A tryptophan on a beta strand lies at the heart of this site on the [ribosomal protein bS18]-alanine N-acetyltransferase from Clostridia, the target of a 68-residue minibinder.

Target sequence: MMIRPMQESDLSTILEIEHACFPAPWAPQSFVSELRDNEYARYFCLEHEGNIIGYMGLWFILEEGHITNVAIAPGYQGMGGGEFLMRSVIDLMVKEGMERMTLEVRASNVSAQRLYERLGFATAGVRKGYYSDNREDALIMWLDIGKE

Starting binder: MNSSIEEYKDYLEELLELIIEAGKNFIKAAKNPDNKKKYKKEKKKFLRYVILFELTLEFGYPGLRSDL

All structures and outcomes here were computed by modelling the complexes, and none was measured. The binder's second helix covered that tryptophan, Trp59, and the target's nearby Ile61, while its tail paired with the target strand around Val70. Each design was built on the baseline, the best binder up to that point.

K44R scored about level with the starting baseline. Arginine kept lysine's salt bridge to the target's Glu63 and its contact with Leu62, so either positive side chain seemed to serve.

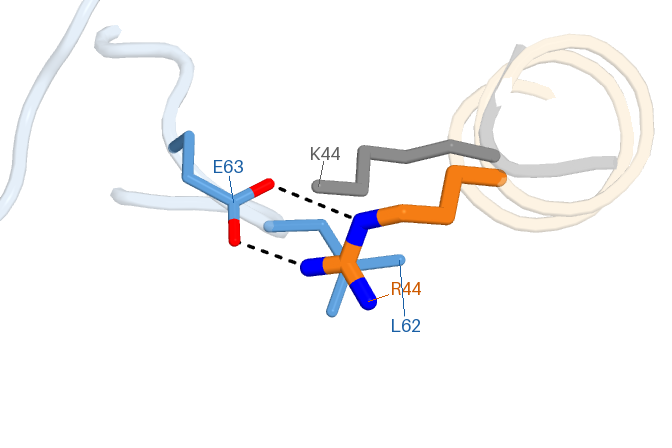
K44R beside the target's Leu62 and Glu63, with the old side chain gray, the new one orange and target residues blue. Each close-up shows one of several predicted models, with close polar atoms joined by dashes; the text follows the consensus of the predictions, so the two can differ.

N2E, E7R, R48E and L64R together made no appreciable difference. The binder's Glu48 now faced like charges on the target's Glu63 and Glu64 but formed a salt bridge with Arg100, perhaps in compensation. Position 2 lost its hydrogen bond to the target's Pro25, position 7 moved from Ser132 to Tyr130, and position 64 stopped packing against Thr68 and Glu104.

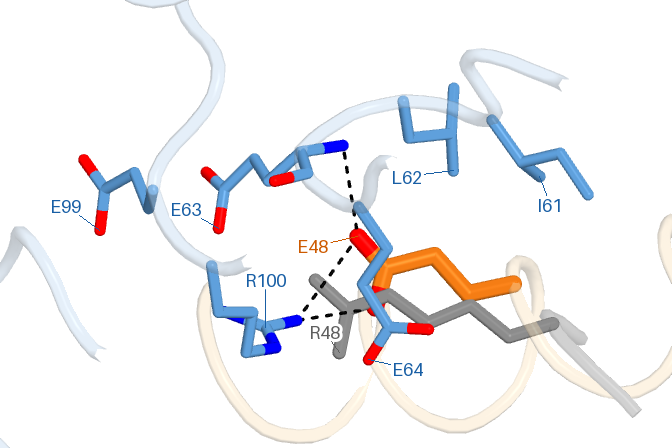
R48E among the target's Ile61, Leu62, Glu63, Glu64 and Arg100.

L64A with L68I outperformed the baseline in silico, and both were carried forward. At the binder's tip, Ile68 kept leucine's contacts with the target's Val70, Ala71 and Tyr116 and added Ile72 and Leu115, though a backbone hydrogen bond to Asn109 was lost. The small Ala64 lay against the target's Leu103 and Glu104. A better fit in the hydrophobic pocket is plausible, but neither mutation was tested alone.

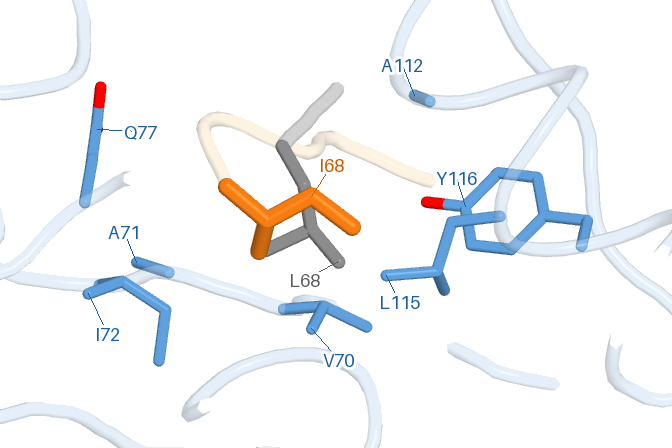
L68I with the target's Val70, Ala71, Ile72, Leu115 and Tyr116.

With Y11F, E14S, L52F and F59I, the modelled interface deteriorated sharply. The binder's Phe59 had spanned the target's Ser33, Asp37, Asn38 and Trp59, whereas isoleucine reached only Asn38. Ser14 could not keep the salt bridge to the target's Arg127, and Phe11 lost touch with that residue too. These losses probably outweighed Phe52's added contact with the target's His66.

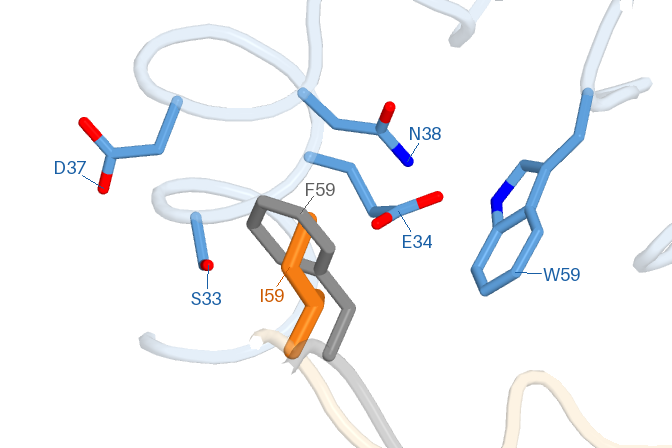
F59I near the target's Ser33, Asp37, Asn38 and Trp59.

On this baseline, K44R again left the result essentially unchanged. Both side chains rested on the target's Leu62 and paired with Glu63.

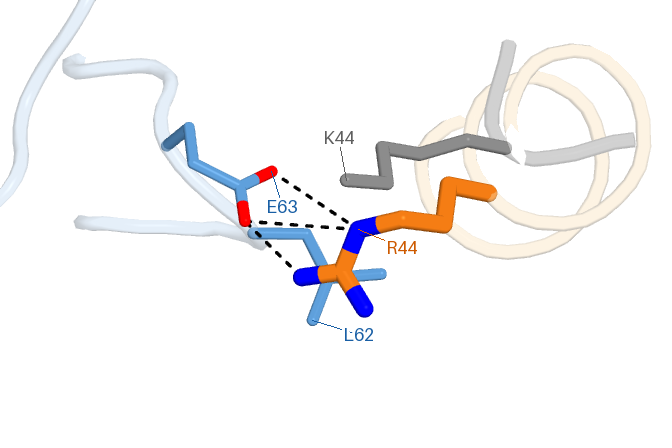
K44R next to the target's Leu62 and Glu63.

A design combining E7R, L52A, F59Y and D67E scored far below the baseline. Ala52 was too short to cover the target's Trp59 and Ile61, and Tyr59 also left Trp59, although it hydrogen-bonded to the backbone of Asp37. Glu67 lost aspartate's hydrogen bonds to the target's Gln77, and Arg7 traded Ser132 for Tyr130. Uncovering the central hydrophobic patch may have been the main cost.

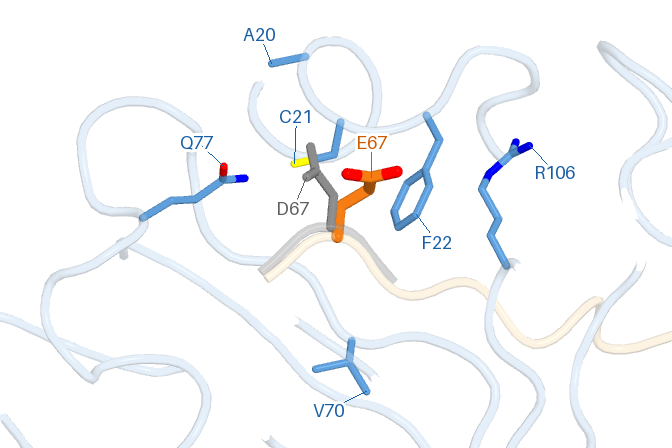
D67E with the target's Cys21, Phe22, Val70 and Gln77.

E7D and F59P underperformed by a wide margin in silico. The binder shifted on the target, leaving its Pro59 against Arg127 and Tyr130, far from phenylalanine's former partners. Asp7 lost the hydrogen bonds to the target's Ser132, and the salt bridges to Arg127 and Glu63 broke. Proline lacks both an aromatic ring and a backbone hydrogen-bond donor, so it may have disturbed the end of the helix.

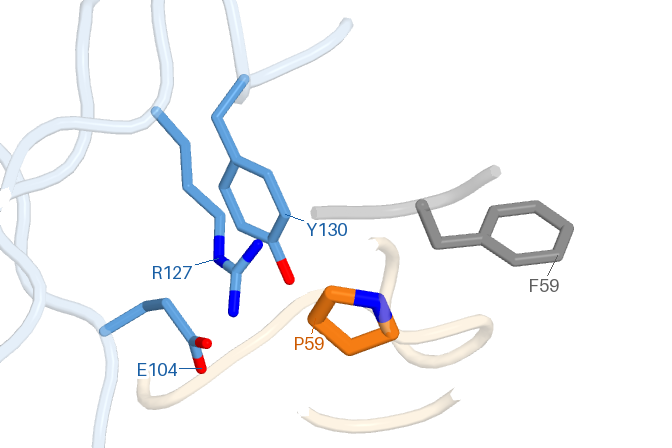
F59P near the target's Glu104, Arg127 and Tyr130, with the old binder laid onto the new pose.

Pairing K44R with D67K gave much the same result as the baseline. Arg44 behaved as before. Lys67 gave up hydrogen bonds to the target's Gln77 but preserved the packing on Cys21 and Phe22 and the backbone pairing with Val70 and Ile72. The tolerated charge reversal suggests that backbone contacts mattered more here than charge.

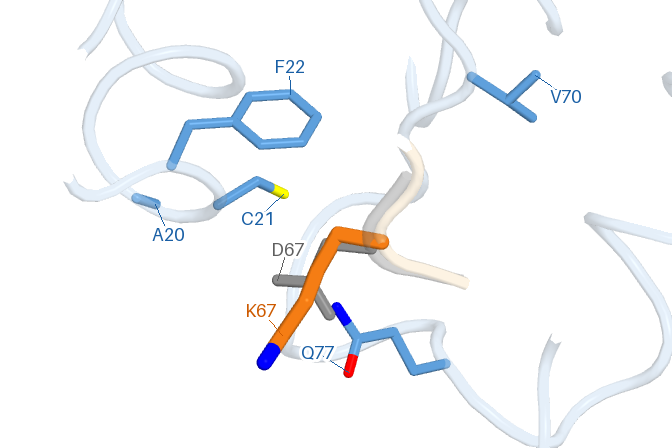
D67K beside the target's Cys21, Phe22, Val70 and Gln77.

L52K improved the modelled interface and entered the baseline. Leucine had packed against the target's Trp59 and Ile61; lysine kept Ile61 and reached His66, forming a hydrogen bond. A long hydrocarbon stem with a polar tip appears to suit this border between hydrophobic and polar surface. The binder's loop also adjusted, bringing Ala64 against the target's Tyr130 and Tyr131.

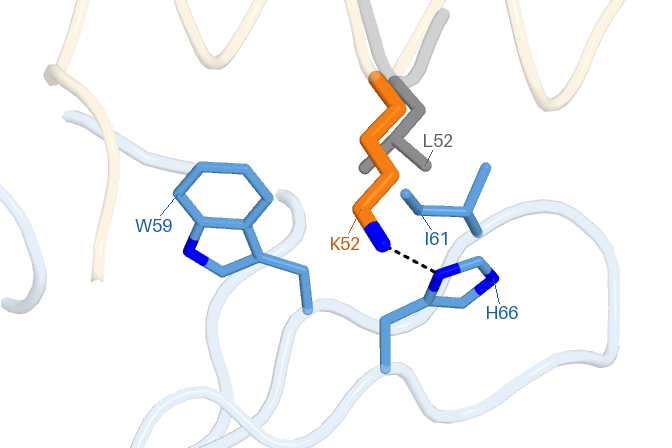
L52K with the target's Trp59, Ile61 and His66.

Added to the lysine-bearing baseline, K44R was once more neutral. Arginine retained the salt bridge to the target's Glu63 and restored a contact with Leu62, to no evident benefit.

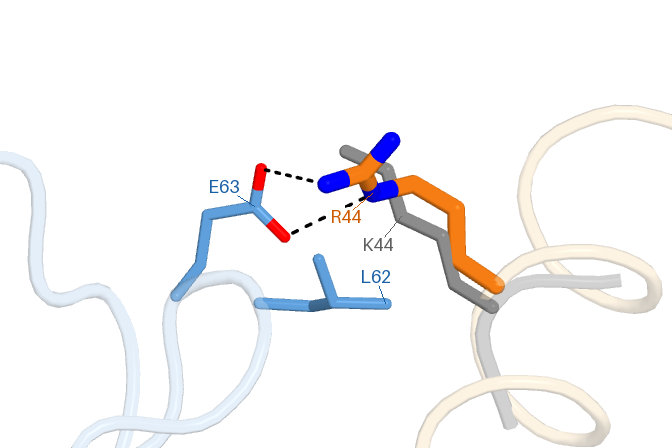
K44R against the target's Leu62 and Glu63.

F59I together with R65N scored well below the baseline, a large drop. Ile59 again touched only the target's Asn38. The binder's Arg65 had lain across the target's Phe22, Trp26 and Asn69 and formed a salt bridge with Glu18. Asparagine kept Phe22 and the backbone pairing, but left Trp26 and offered Glu18 only a neutral hydrogen bond. Either mutation could have contributed.

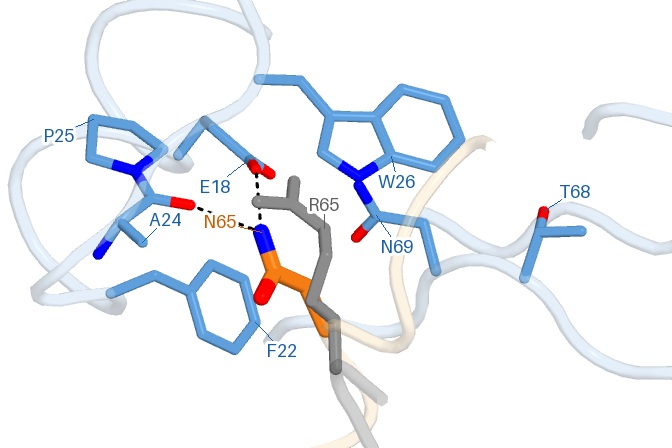
R65N among the target's Glu18, Phe22, Ala24, Trp26 and Asn69.

R65L on its own underperformed in silico. Leucine turned toward the target's Leu103 and Glu104, abandoning the Glu18 salt bridge, the aromatic contacts and the backbone pairing with Val70. Arginine probably suits this spot because it can lie along aromatic rings while delivering a charge to the glutamate.

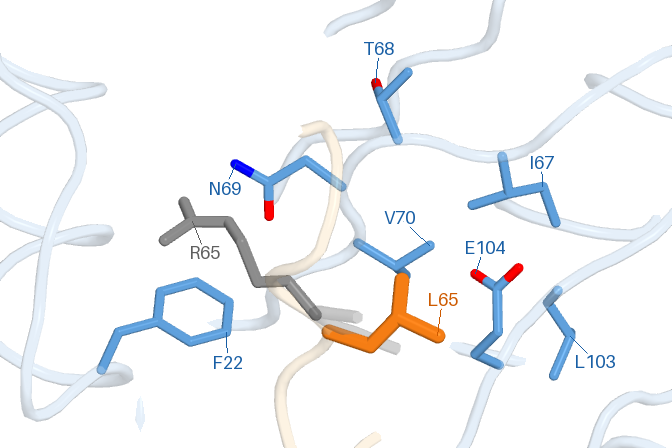
L65 of the R65L design near the target's Phe22, Asn69, Val70, Leu103 and Glu104.

The modelled interface deteriorated severely with L55D. The binder's Leu55 had nestled among the target's Tyr40, Trp59 and Ile61, and with aspartate the complex could no longer be placed reliably. Burying a carboxylate there would strip away its water without supplying a charged partner, a likely reason for the result.

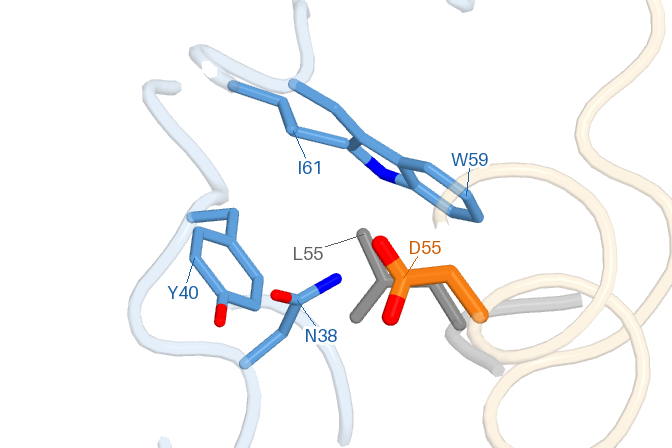
L55D with the target's Tyr40, Trp59 and Ile61.

M1Q, L47Q, L55T and F59M collectively scored below the baseline. Thr55 held only the target's Trp59, losing Tyr40 and Ile61, and Gln1 lost methionine's contacts with Trp26, Ser30 and Glu34. Met59 preserved phenylalanine's partners, while position 47 stayed peripheral. The thinner packing at position 55 fits a need for hydrophobic bulk, though it was not isolated.

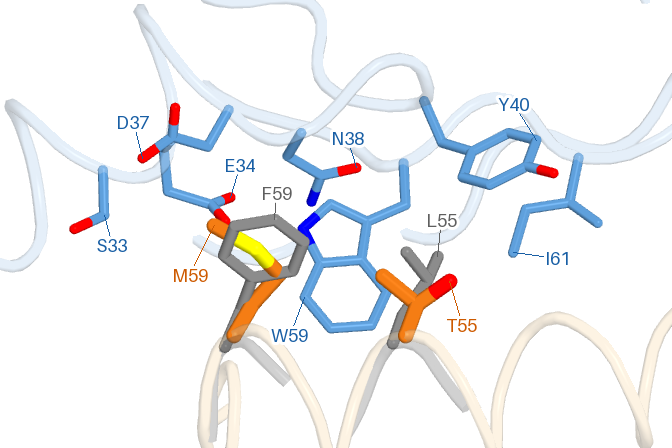
F59M and L55T near the target's Ser33, Asp37, Asn38, Tyr40, Trp59 and Ile61.

K44R, R48A, Y61H and D67K together outperformed the baseline by a large margin in silico, and all four were kept. Arg44 maintained the bridge to the target's Glu63. Ala48 shed arginine's salt bridges and touched only Ile61, and His61 gave up tyrosine's hydrogen bond to the target's Tyr130. In the preceding baseline, the binder's Asp67 had turned toward the target's Arg106 and Asn109; Lys67 instead lay on Cys21 and Phe22 and paired its backbone with Val70 and Ile72.

Elsewhere, the binder's Asp10, Tyr11 and Lys41 newly engaged the target's Arg135, Tyr130 and Arg100, respectively. The smaller side chains may have let the helices settle while the tail regained its strand pairing, but no single mutation can be credited.

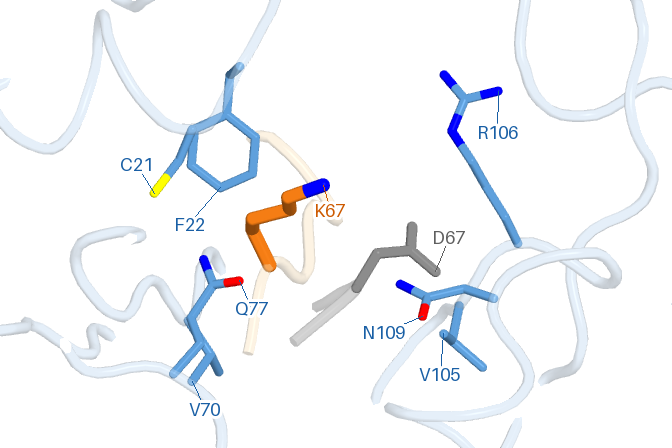
D67K with the target's Cys21, Phe22, Val70, Arg106 and Asn109.

D10T scored below this new baseline. Aspartate on the binder's first helix had hydrogen-bonded to the target's Ser132 and formed a salt bridge with Arg135. Neutral threonine only grazed that loop, suggesting that the carboxylate helped anchor it.

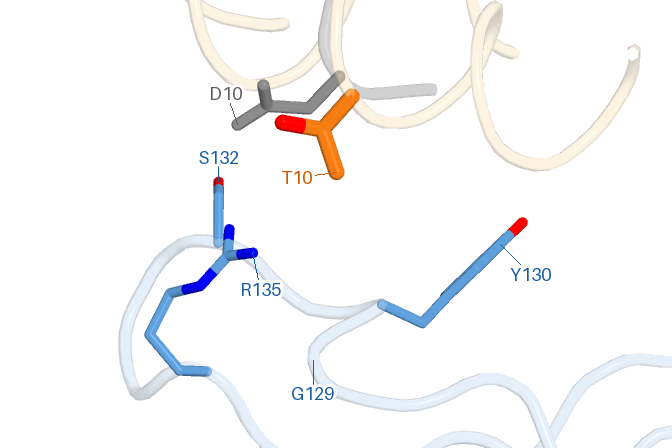
D10T beside the target's Tyr130, Ser132 and Arg135.

The modelled interface also deteriorated with E7G, K37R, R44H and Y49F. His44 replaced the salt bridge to the target's Glu63 with a hydrogen bond, and Gly7 lost Ser132 and may have loosened the first helix. Phe49 kept tyrosine's packing on the target's His66 and Trp142, and Arg37 remained at the fringe. The binder's Pro62 also lifted off the target's Trp59 and Thr68, leaving several possible causes.

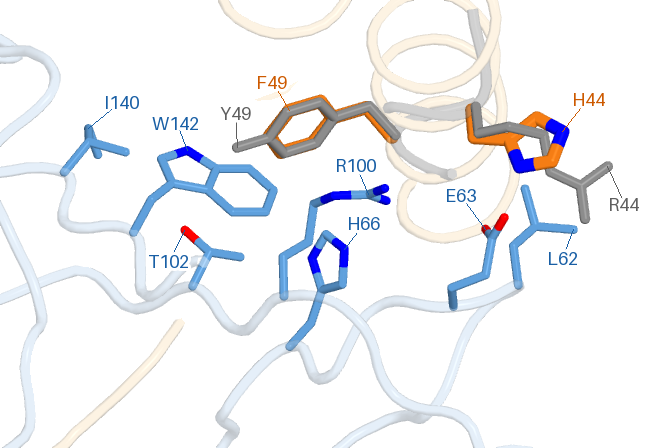
R44H and Y49F with the target's Leu62, Glu63, His66 and Trp142.

G60L fell far below the baseline in silico. Glycine had scarcely met the target, whereas leucine packed against its Trp26, Trp59 and Thr68. Yet the binder's Pro62 lost those last two partners. Leucine probably crowded out the proline or strained a turn that needed glycine's flexibility, so the new contacts did not pay.

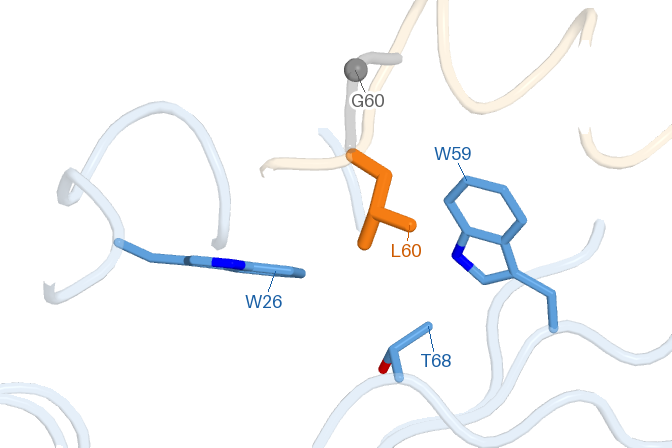
G60L among the target's Trp26, Trp59 and Thr68.

The best design overall carried K44R, R48A, L52K, Y61H, L64A, D67K and L68I. It scored far above the starting binder, with a confidently predicted interface.

Final binder: MNSSIEEYKDYLEELLELIIEAGKNFIKAAKNPDNKKKYKKEKRKFLAYVIKFELTLEFGHPGARSKI

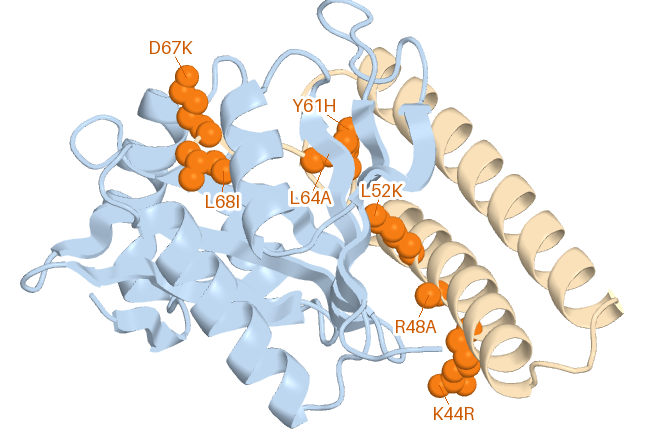
The whole final complex, with the target pale blue, the binder pale orange and side chains that differ from the start as orange spheres.

For this target, the predictions favor a hydrophobic centre with well-placed charges around it. The clearest preferences in the binder are leucine at 55 for the target's Tyr40, Trp59 and Ile61, lysine at 52 reaching His66, arginine at 65 for Glu18 and its aromatic neighbours, aspartate at 10 for Arg135, and glycine at 60 in the turn. Lysine or arginine serves equally at binder position 44, opposite the target's Glu63.

Evidence from combined mutations also favors phenylalanine at binder position 59, small side chains at 48 and 64, and a tail that pairs with the target's Val70 and Ile72 and ends in a hydrophobic residue near Leu115 and Tyr116. The predictions argue against burying an acid in the central patch, removing the charges at binder positions 10 and 65, or adding bulk to the turn.